An arginine on one of the target's helices stood out at this site: the starting binder met it with a salt bridge, a backbone hydrogen bond and an aromatic ring. The target was an archaeal protein containing a transcription regulator TrmB C-terminal domain, and the binder was a 75-residue minibinder. All structures and binding changes here were computed from modelled interfaces, not measured.

Target: MVELFPTICGKNLNKQKKSIPDDYTDKNLVVITAFQRWHQELVDNMISNLEQLNVNDTHYIIEVPVVSQLSLLRRMRLDAIMRVGIRDYTIRERTVTVYTDKEEFKQKLGIKNEEEIHWFIVNTPTKSILARGSGVMSIDEITQFIS

Starting binder: SEEEEFSTKPRSLKFFYFAADEEEGELSFAEVIEEFLREAPKPSEPFLEAARLIIRADRRGASDEEILALLEKLD

A model of the two together, with the target as the first chain:
Amino acid sequence: MVELFPTICGKNLNKQKKSIPDDYTDKNLVVITAFQRWHQELVDNMISNLEQLNVNDTHYIIEVPVVSQLSLLRRMRLDAIMRVGIRDYTIRERTVTVYTDKEEFKQKLGIKNEEEIHWFIVNTPTKSILARGSGVMSIDEITQFIS
Amino acid sequence: SEEEEFSTKPRSLKFFYFAADEEEGELSFAEVIEEFLREAPKPSEPFLEAARLIIRADRRGASDEEILALLEKLD
């Protein structure tokens, strides 16, 4: 049975609406979901590992902060705070914030907890999930599952 | 020096996913930025400029909407 990545909609920090995985077409996709403020260091470490192995040459890499539904003003405030801290256009482009019911999000993706980051390797032509896991992928895991 | 700027590469800017003050109490715009300044060892000059703007605006009683408008001018 092939597990498919569901359509997830968000907005990146360059204020562009994104449909995941539909807007990512020319390369396969690494999706890294984060649920806690302190997960940013874990995501940064994982992206550093991926870039060390040049995965960004063959895959799109995106990070997805998963945030509860908020009023318009509170979403604008949170987006602005994140933009103040993330000034680089390329990093803003790959940071796609999703405001959603977190329990529904977890159910759609089979995520078991919000204590860890959860990652997915997606074949974008078919939307199939080629591999998934939690925590920071080690160099060995990246070599096994991606490169 | 250049190595210090590379060590603060855009991916290493900390703690900005969730300044989720809705769950941690009702921190103001300025309070969240002050928390970041305490934790960030070498904030960039553009970030410091934004932080000073937010803190000054908060001190004079600016609303969140007014602060957001000011930040758009820096971007």
């Amino acid at each position: 049975m092939v597990e498919l990545f569901p359509t997830i909609c968000g907005k990146n920090l360059n204020k562009q609406k994104k449909s995941i995985p539909d807007d990512y077409t020319d390369k396969n996709l690494v999706v890294i979901t984060a649920f806690q403020r302190w997960h940013q260091e874990l995501v940064d470490n994982m992206i550093s590992n991926l870039e060390q192995l040049n995965v960004n040459d063959t895959h799109y890499i995106i990070e997805v902060p998963v945030v509860s539904q908020l009023s318009l003003l509170r979403r604008m405030r949170l987006d602005a705070i994140m933009r103040v801290g993330i000034r680089d256009y390329t990093i803003r482009e790959r940071t796609v914030t999703v405001y959603t019911d977190k329990e529904e999000f977890k159910q759609k993706l089979g995520i078991k907890n919000e204590e860890e980051i959860h990652w997915f390797i997606v074949n974008t032509p078919t939307k199939s999930i080629l591999a998934r896991g939690s925590g920071v992928m080690s160099i060995d895991e990246i070599t096994q599952f991606i490169s | 020096s250049e190595e210090e700027e590379f060590s603060t590469k855009p991916r290493s800017l900390k703690f900005f996913y969730f300044a989720a003050d809705e769950e941690e109490g009702e921190l103001s715009f300025a309070e969240v930025i002050e928390e970041f300044l305490r934790e960030a060892p070498k904030p960039s000059e553009p970030f410091l400029e934004a932080a000073r703007l937010i803190i000054r605006a908060d001190r004079r009683g600016a609303s969140d909407e007014e602060i957001l408008a000011l930040l758009e001018k820096l971007d």

The first variant made V32→I in binder helix 2, where valine rested against target I81. Carrying this change, the binder was predicted to bind like the starting design. Isoleucine kept the same contact, its extra methyl apparently adding little, so V32 stayed.

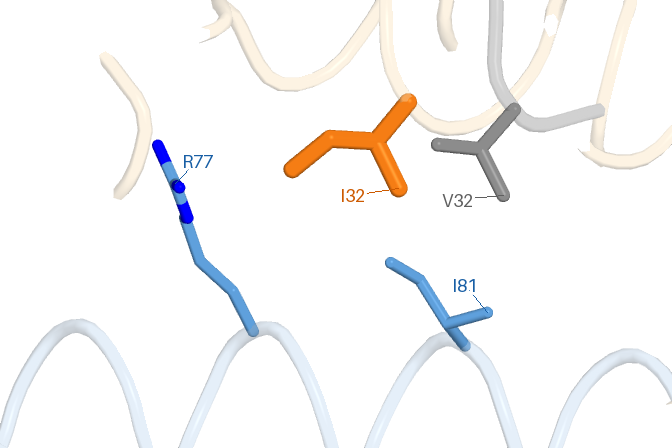
V32→I near target R77 and I81, with the old side chain gray, the new one orange and target residues blue. Each close-up shows one of several predicted models, with close polar atoms joined by dashes; some don't hold up in repeat predictions, and the text doesn't count them.

Next came K14→M and F16→L in helix 1. K14 had formed a salt bridge with target D44, while F16 touched target G85 and made a backbone hydrogen bond to Q40. The predicted outcome, compared with the start, was a large gain, and both changes were carried forward. The pose shifted, putting M14 against target A34, Q40 and P65, L16 against target M82, and binder L13 against target M82 and I86. Better nonpolar packing probably outweighed the lost polar bonds, though neither change was tested alone.

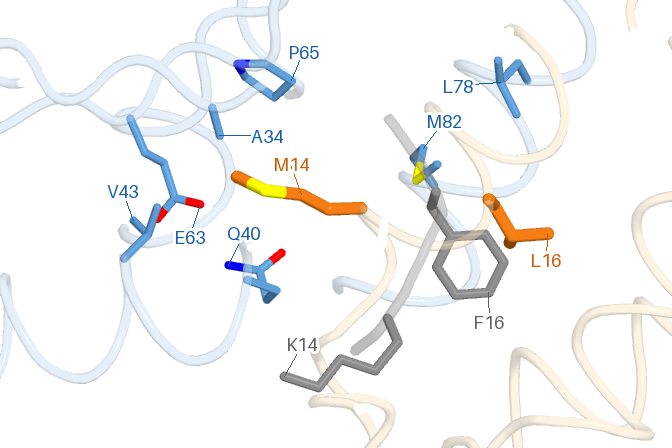
K14→M and F16→L near target A34, Q40, P65 and M82, with the old binder laid onto the new pose.

V32→I was then tried on this new background, where valine only grazed target R74. The change was expected to leave affinity about the same. Isoleucine also just brushed R74, suggesting little to bury there, and it was not kept.

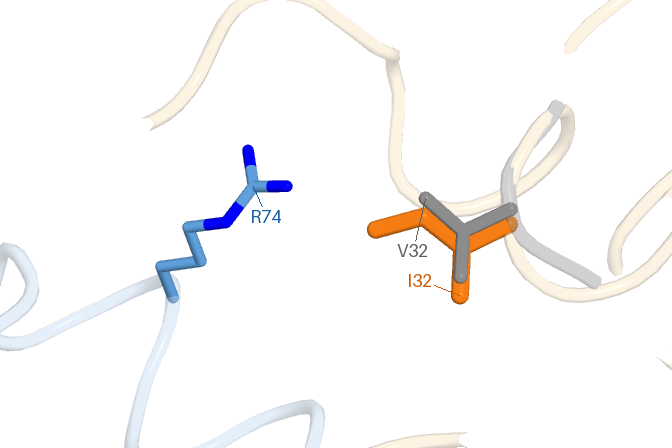
V32→I beside target R74.

Another variant paired A19→E with D64→Q. A19 lightly touched target R37, and D64, in helix 4, lay against target R77 in a salt bridge. On this prediction, the pair would make binding much weaker than in the best design so far. E19 found no steady partner, while Q64 touched target L73 and hydrogen bonded to R77. A neutral amide may have been a poor substitute for a charge, though E19 could share the blame.

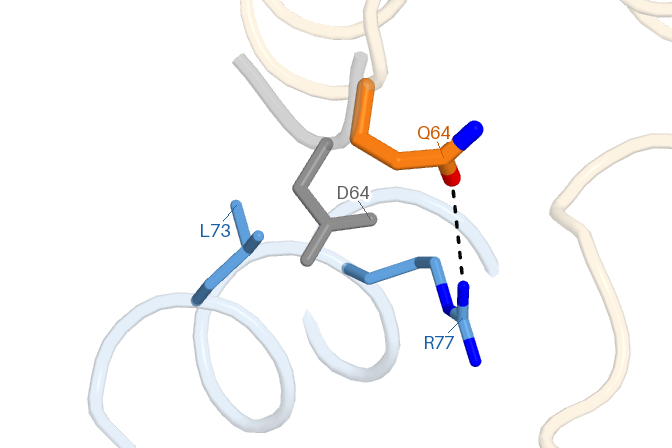
D64→Q with target L73 and R77.

E22→P and F29→I replaced a glutamate paired with target R37 and a ring lying on target R77, L78 and I81. With these changes, the binder was predicted to bind far worse. The pose moved, P22 made no lasting contact, and I29 lost L78. Proline has neither a charge nor a backbone amide hydrogen, so it may have disturbed helix 1 besides removing the salt bridge.

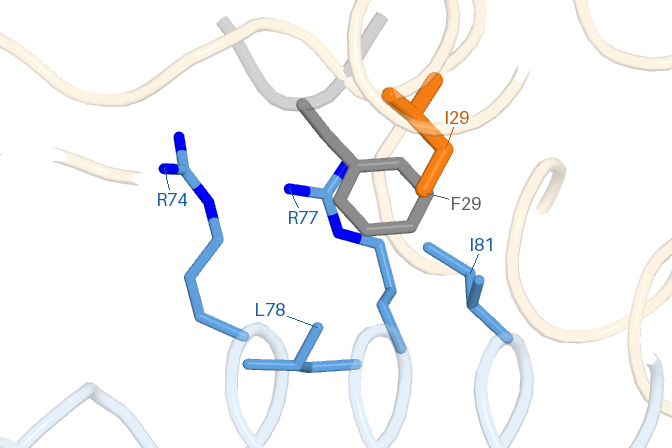
F29→I among target R74, R77, L78 and I81.

S7→N and F29→E altered a loop serine with no regular target contact and that same ring. The computed outcome was a large loss. The complex could not be placed reliably, so there were no new contacts to read. A carboxylate beside target L78 and I81 would plausibly be costly to bury.

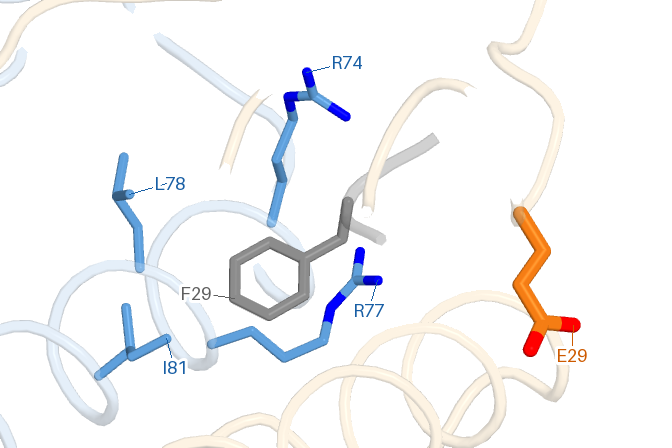
F29→E near target R77, L78 and I81, with the variant laid onto the earlier pose.

E22→P was also combined with L71→I, whose leucine in helix 4 lay against target R77, A80 and I81. Together they were expected to lower affinity sharply. P22 again lost the bridge to target R37, I71 retained only A80, and in the shifted pose binder M14 left target A34 and Q40. Either the proline or isoleucine's branching near the backbone could have spoiled the fit.

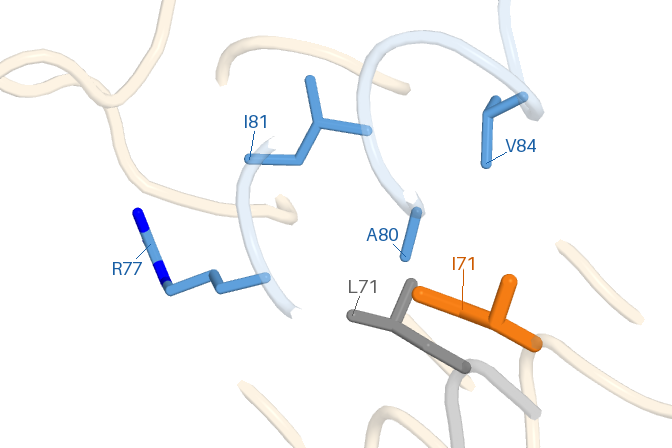
L71→I with target R77, A80, I81 and V84.

F15→Q and L68→A changed a ring touching target R37 and a leucine nestled against target M76 and R77. In the model, they made binding much weaker. Q15 still met R37, but A68 scarcely reached R77 and lost M76. That pointed to the shortened side chain at 68, without separating the two changes.

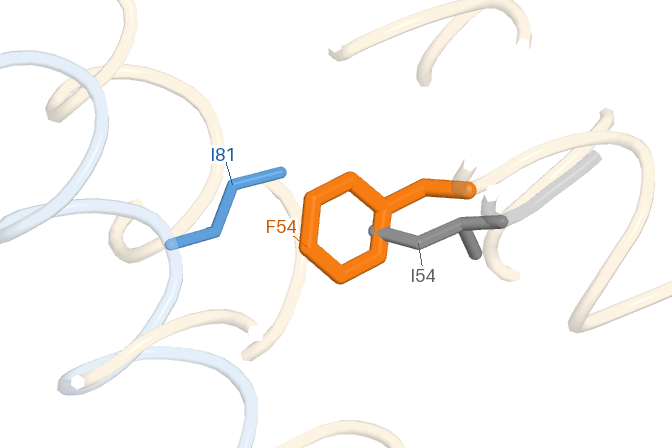
L68→A facing target L73, M76, R77 and A80.

T8→S removed a methyl from a loop residue with no persistent target contact. Carrying it, the binder was predicted to bind better than the best design so far, and it joined M14 and L16. S8 made no steady contact either. Elsewhere, binder M14, E22 and F47 gained packing with target E63, R37 and V84 respectively, while binder F18 lost target V66 and V67. The effect was presumably indirect, as local contacts did not explain it.

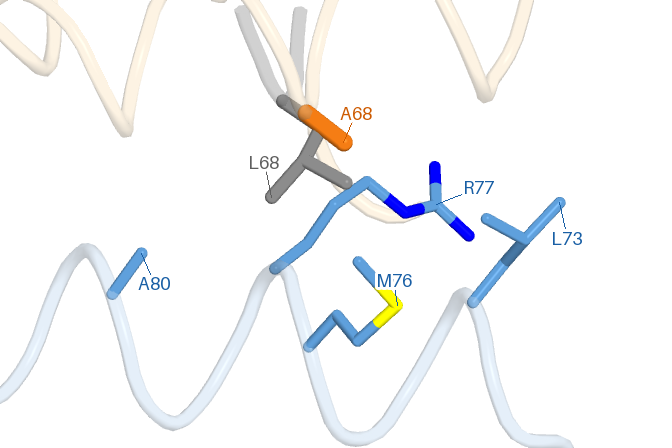

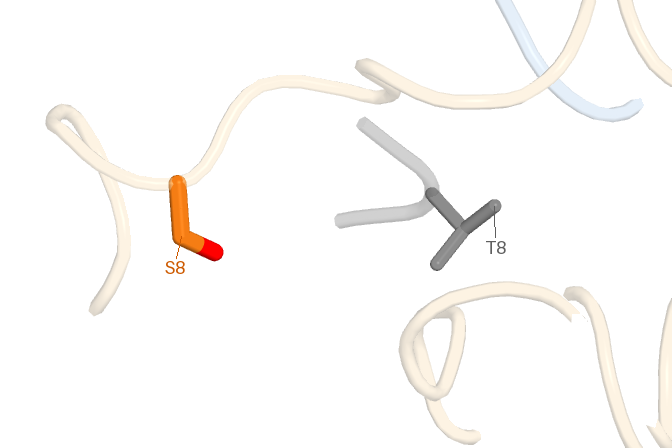

T8→S with the old binder laid onto the new pose and no target residue close enough to draw.

D64→L put a hydrocarbon in place of the aspartate that now touched target L73 and bridged to R77. Against the S8 design, the predicted result was a large loss. L64 only skimmed target L73, M76 and R77, and the pose shifted. This lone change suggested that the charge pair helped hold helix 4 in place.

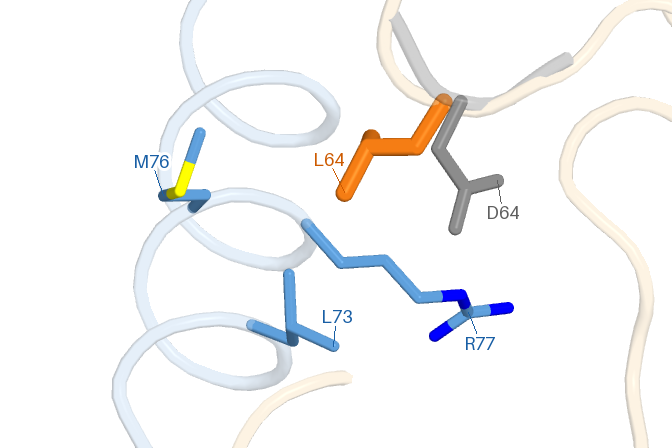
D64→L near target L73, M76 and R77, with the old binder laid onto the new pose.

F29→L came with L74→V. F29 had rested on target R77 and I81, and L74 made a backbone hydrogen bond to target R87. The pair was expected to reduce affinity greatly. V74 kept its bond, but both L29 and nearby binder I33 lost target I81. Leucine probably covered this patch less well than the ring, though a cost from valine could not be excluded.

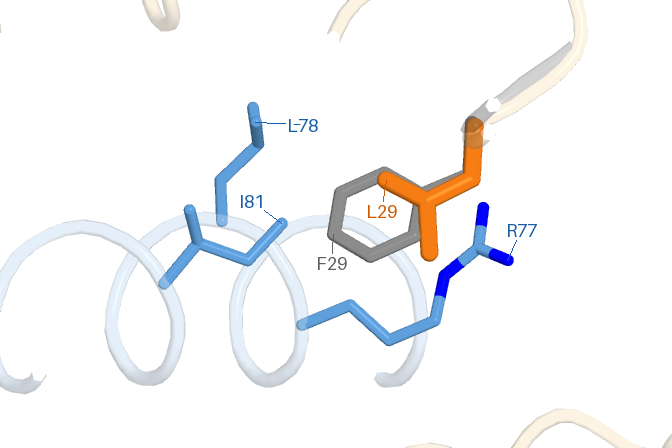
F29→L beside target R77, L78 and I81.

F18→E and D21→N both fell in helix 1. F18 sat among target A34, F35, Q36, R37 and P65, while D21 touched target V67, hydrogen bonded to S68 and paired with K102. On this prediction, the changes would make binding far weaker. E18 kept Q36 and R37, bonding to the latter's backbone, but gave up the nonpolar neighbours. N21 held its S68 hydrogen bonds and lost the salt bridge. Either loss could have mattered.

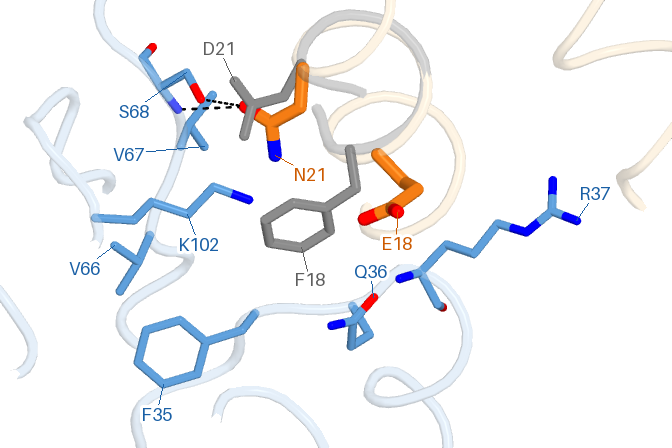
F18→E and D21→N with target F35, Q36, R37, V67, S68 and K102.

L68→A was then made alone, trimming the leucine that met target M76 and R77. This binder was predicted to bind far worse than the best design so far. A68 kept only a glancing contact with R77, and binder Y17 lost its hydrogen bond to target D79. Alanine appeared too short to span the gap between the helices.

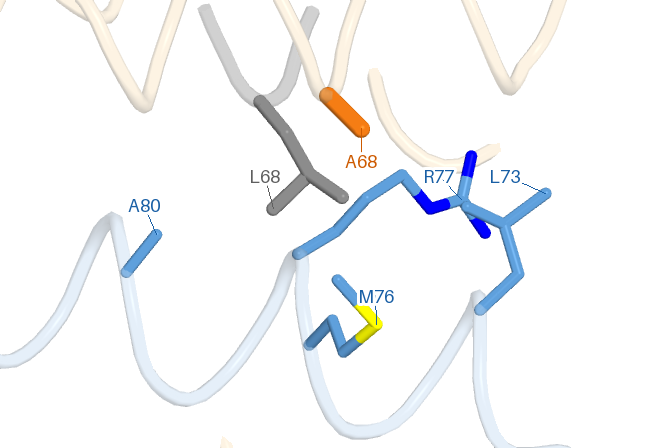
L68→A near target L73, M76, R77 and A80.

P10→A and D64→N replaced a loop proline touching target I86 and the aspartate paired with target R77. The modelled outcome was a large loss. In a shifted pose, A10 had no stable contact, and N64 kept target L73 but offered R77 a hydrogen bond in place of the salt bridge. Asparagine is close to aspartate in size, so charge was again a suspect, alongside a loosened loop.

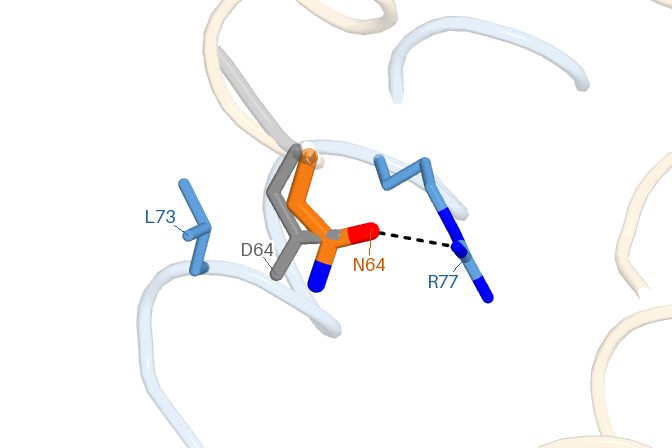
D64→N with target L73 and R77.

K9→L and D64→V changed a loop lysine without a steady target partner and the same aspartate. They were expected to lower affinity steeply. No trustworthy pose emerged, leaving the cause uncertain, but valine, like the other replacements at 64, could not complement the charge of target R77.

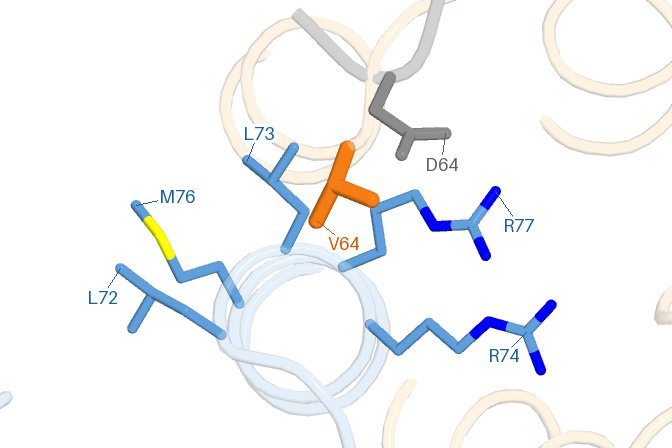
D64→V near target L73, M76 and R77, with the variant laid onto the earlier pose.

A19→Y and L68→V enlarged an alanine at the edge of target R37 and shortened the leucine on target M76 and R77. By the calculation, binding would be much weaker. Y19 lay against R37 and V68 kept both partners, so their contacts did not readily explain it. Binder E35 did lose its salt bridge to R37, and valine's poorer fit in helices may have contributed.

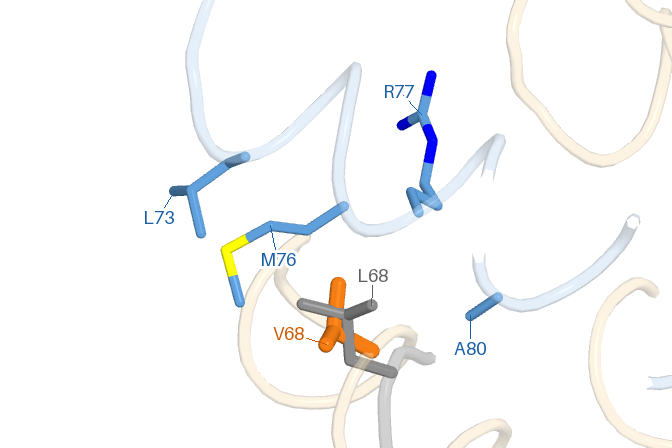
L68→V facing target L73, M76, R77 and A80.

F18→N put a small amide in place of the ring seated against target A34 through R37 and P65. Carrying it, the binder was predicted to bind far worse. N18 held no steady contact, the pose moved, and binder L13 came away from target M82, G85 and I86. The ring seemed to anchor helix 1 as a whole.

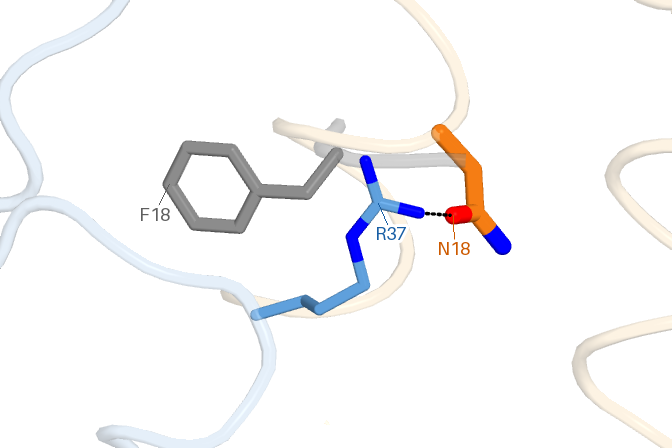
F18→N near target R37, with the old binder laid onto the new pose.

The best design overall carried T8→S, K14→M and F16→L, and was predicted to bind far better than the start, with a confidently modelled interface.

Final binder: SEEEEFSSKPRSLMFLYFAADEEEGELSFAEVIEEFLREAPKPSEPFLEAARLIIRADRRGASDEEILALLEKLD

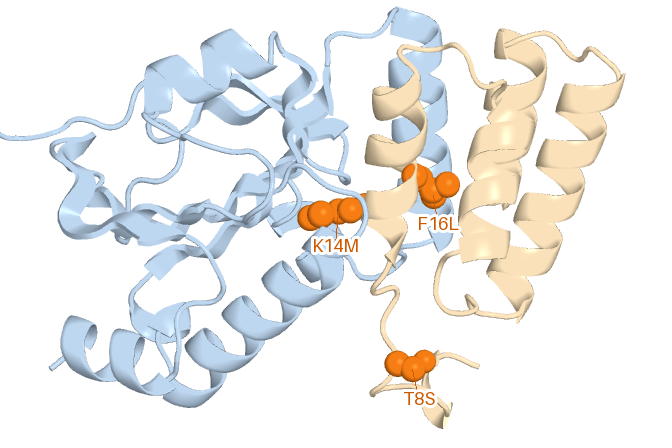
The final complex, with the target pale blue, the binder pale orange and the side chains changed from the start as orange spheres.

For this target, the predictions favored a nonpolar face on binder helix 1. That meant an aromatic ring at 18 against target A34 to R37 and P65, with methionine at 14 and leucine at 16, supported as a pair. Along the target helix bearing R77, they favored aspartate at binder position 64 for the salt bridge and a full-length leucine at 68. Binder F29 and L71 around target I81, and the acidic D21 and E22 facing target K102 and R37, also looked worth keeping, though that evidence came only from paired changes.

Binder position 32 accepted valine or isoleucine, and serine was preferred over threonine at 8. The predictions argued against removing the charge at 64, shrinking the nonpolar anchors or making them polar, crowding 54 with a ring and, less certainly, placing proline in helix 1.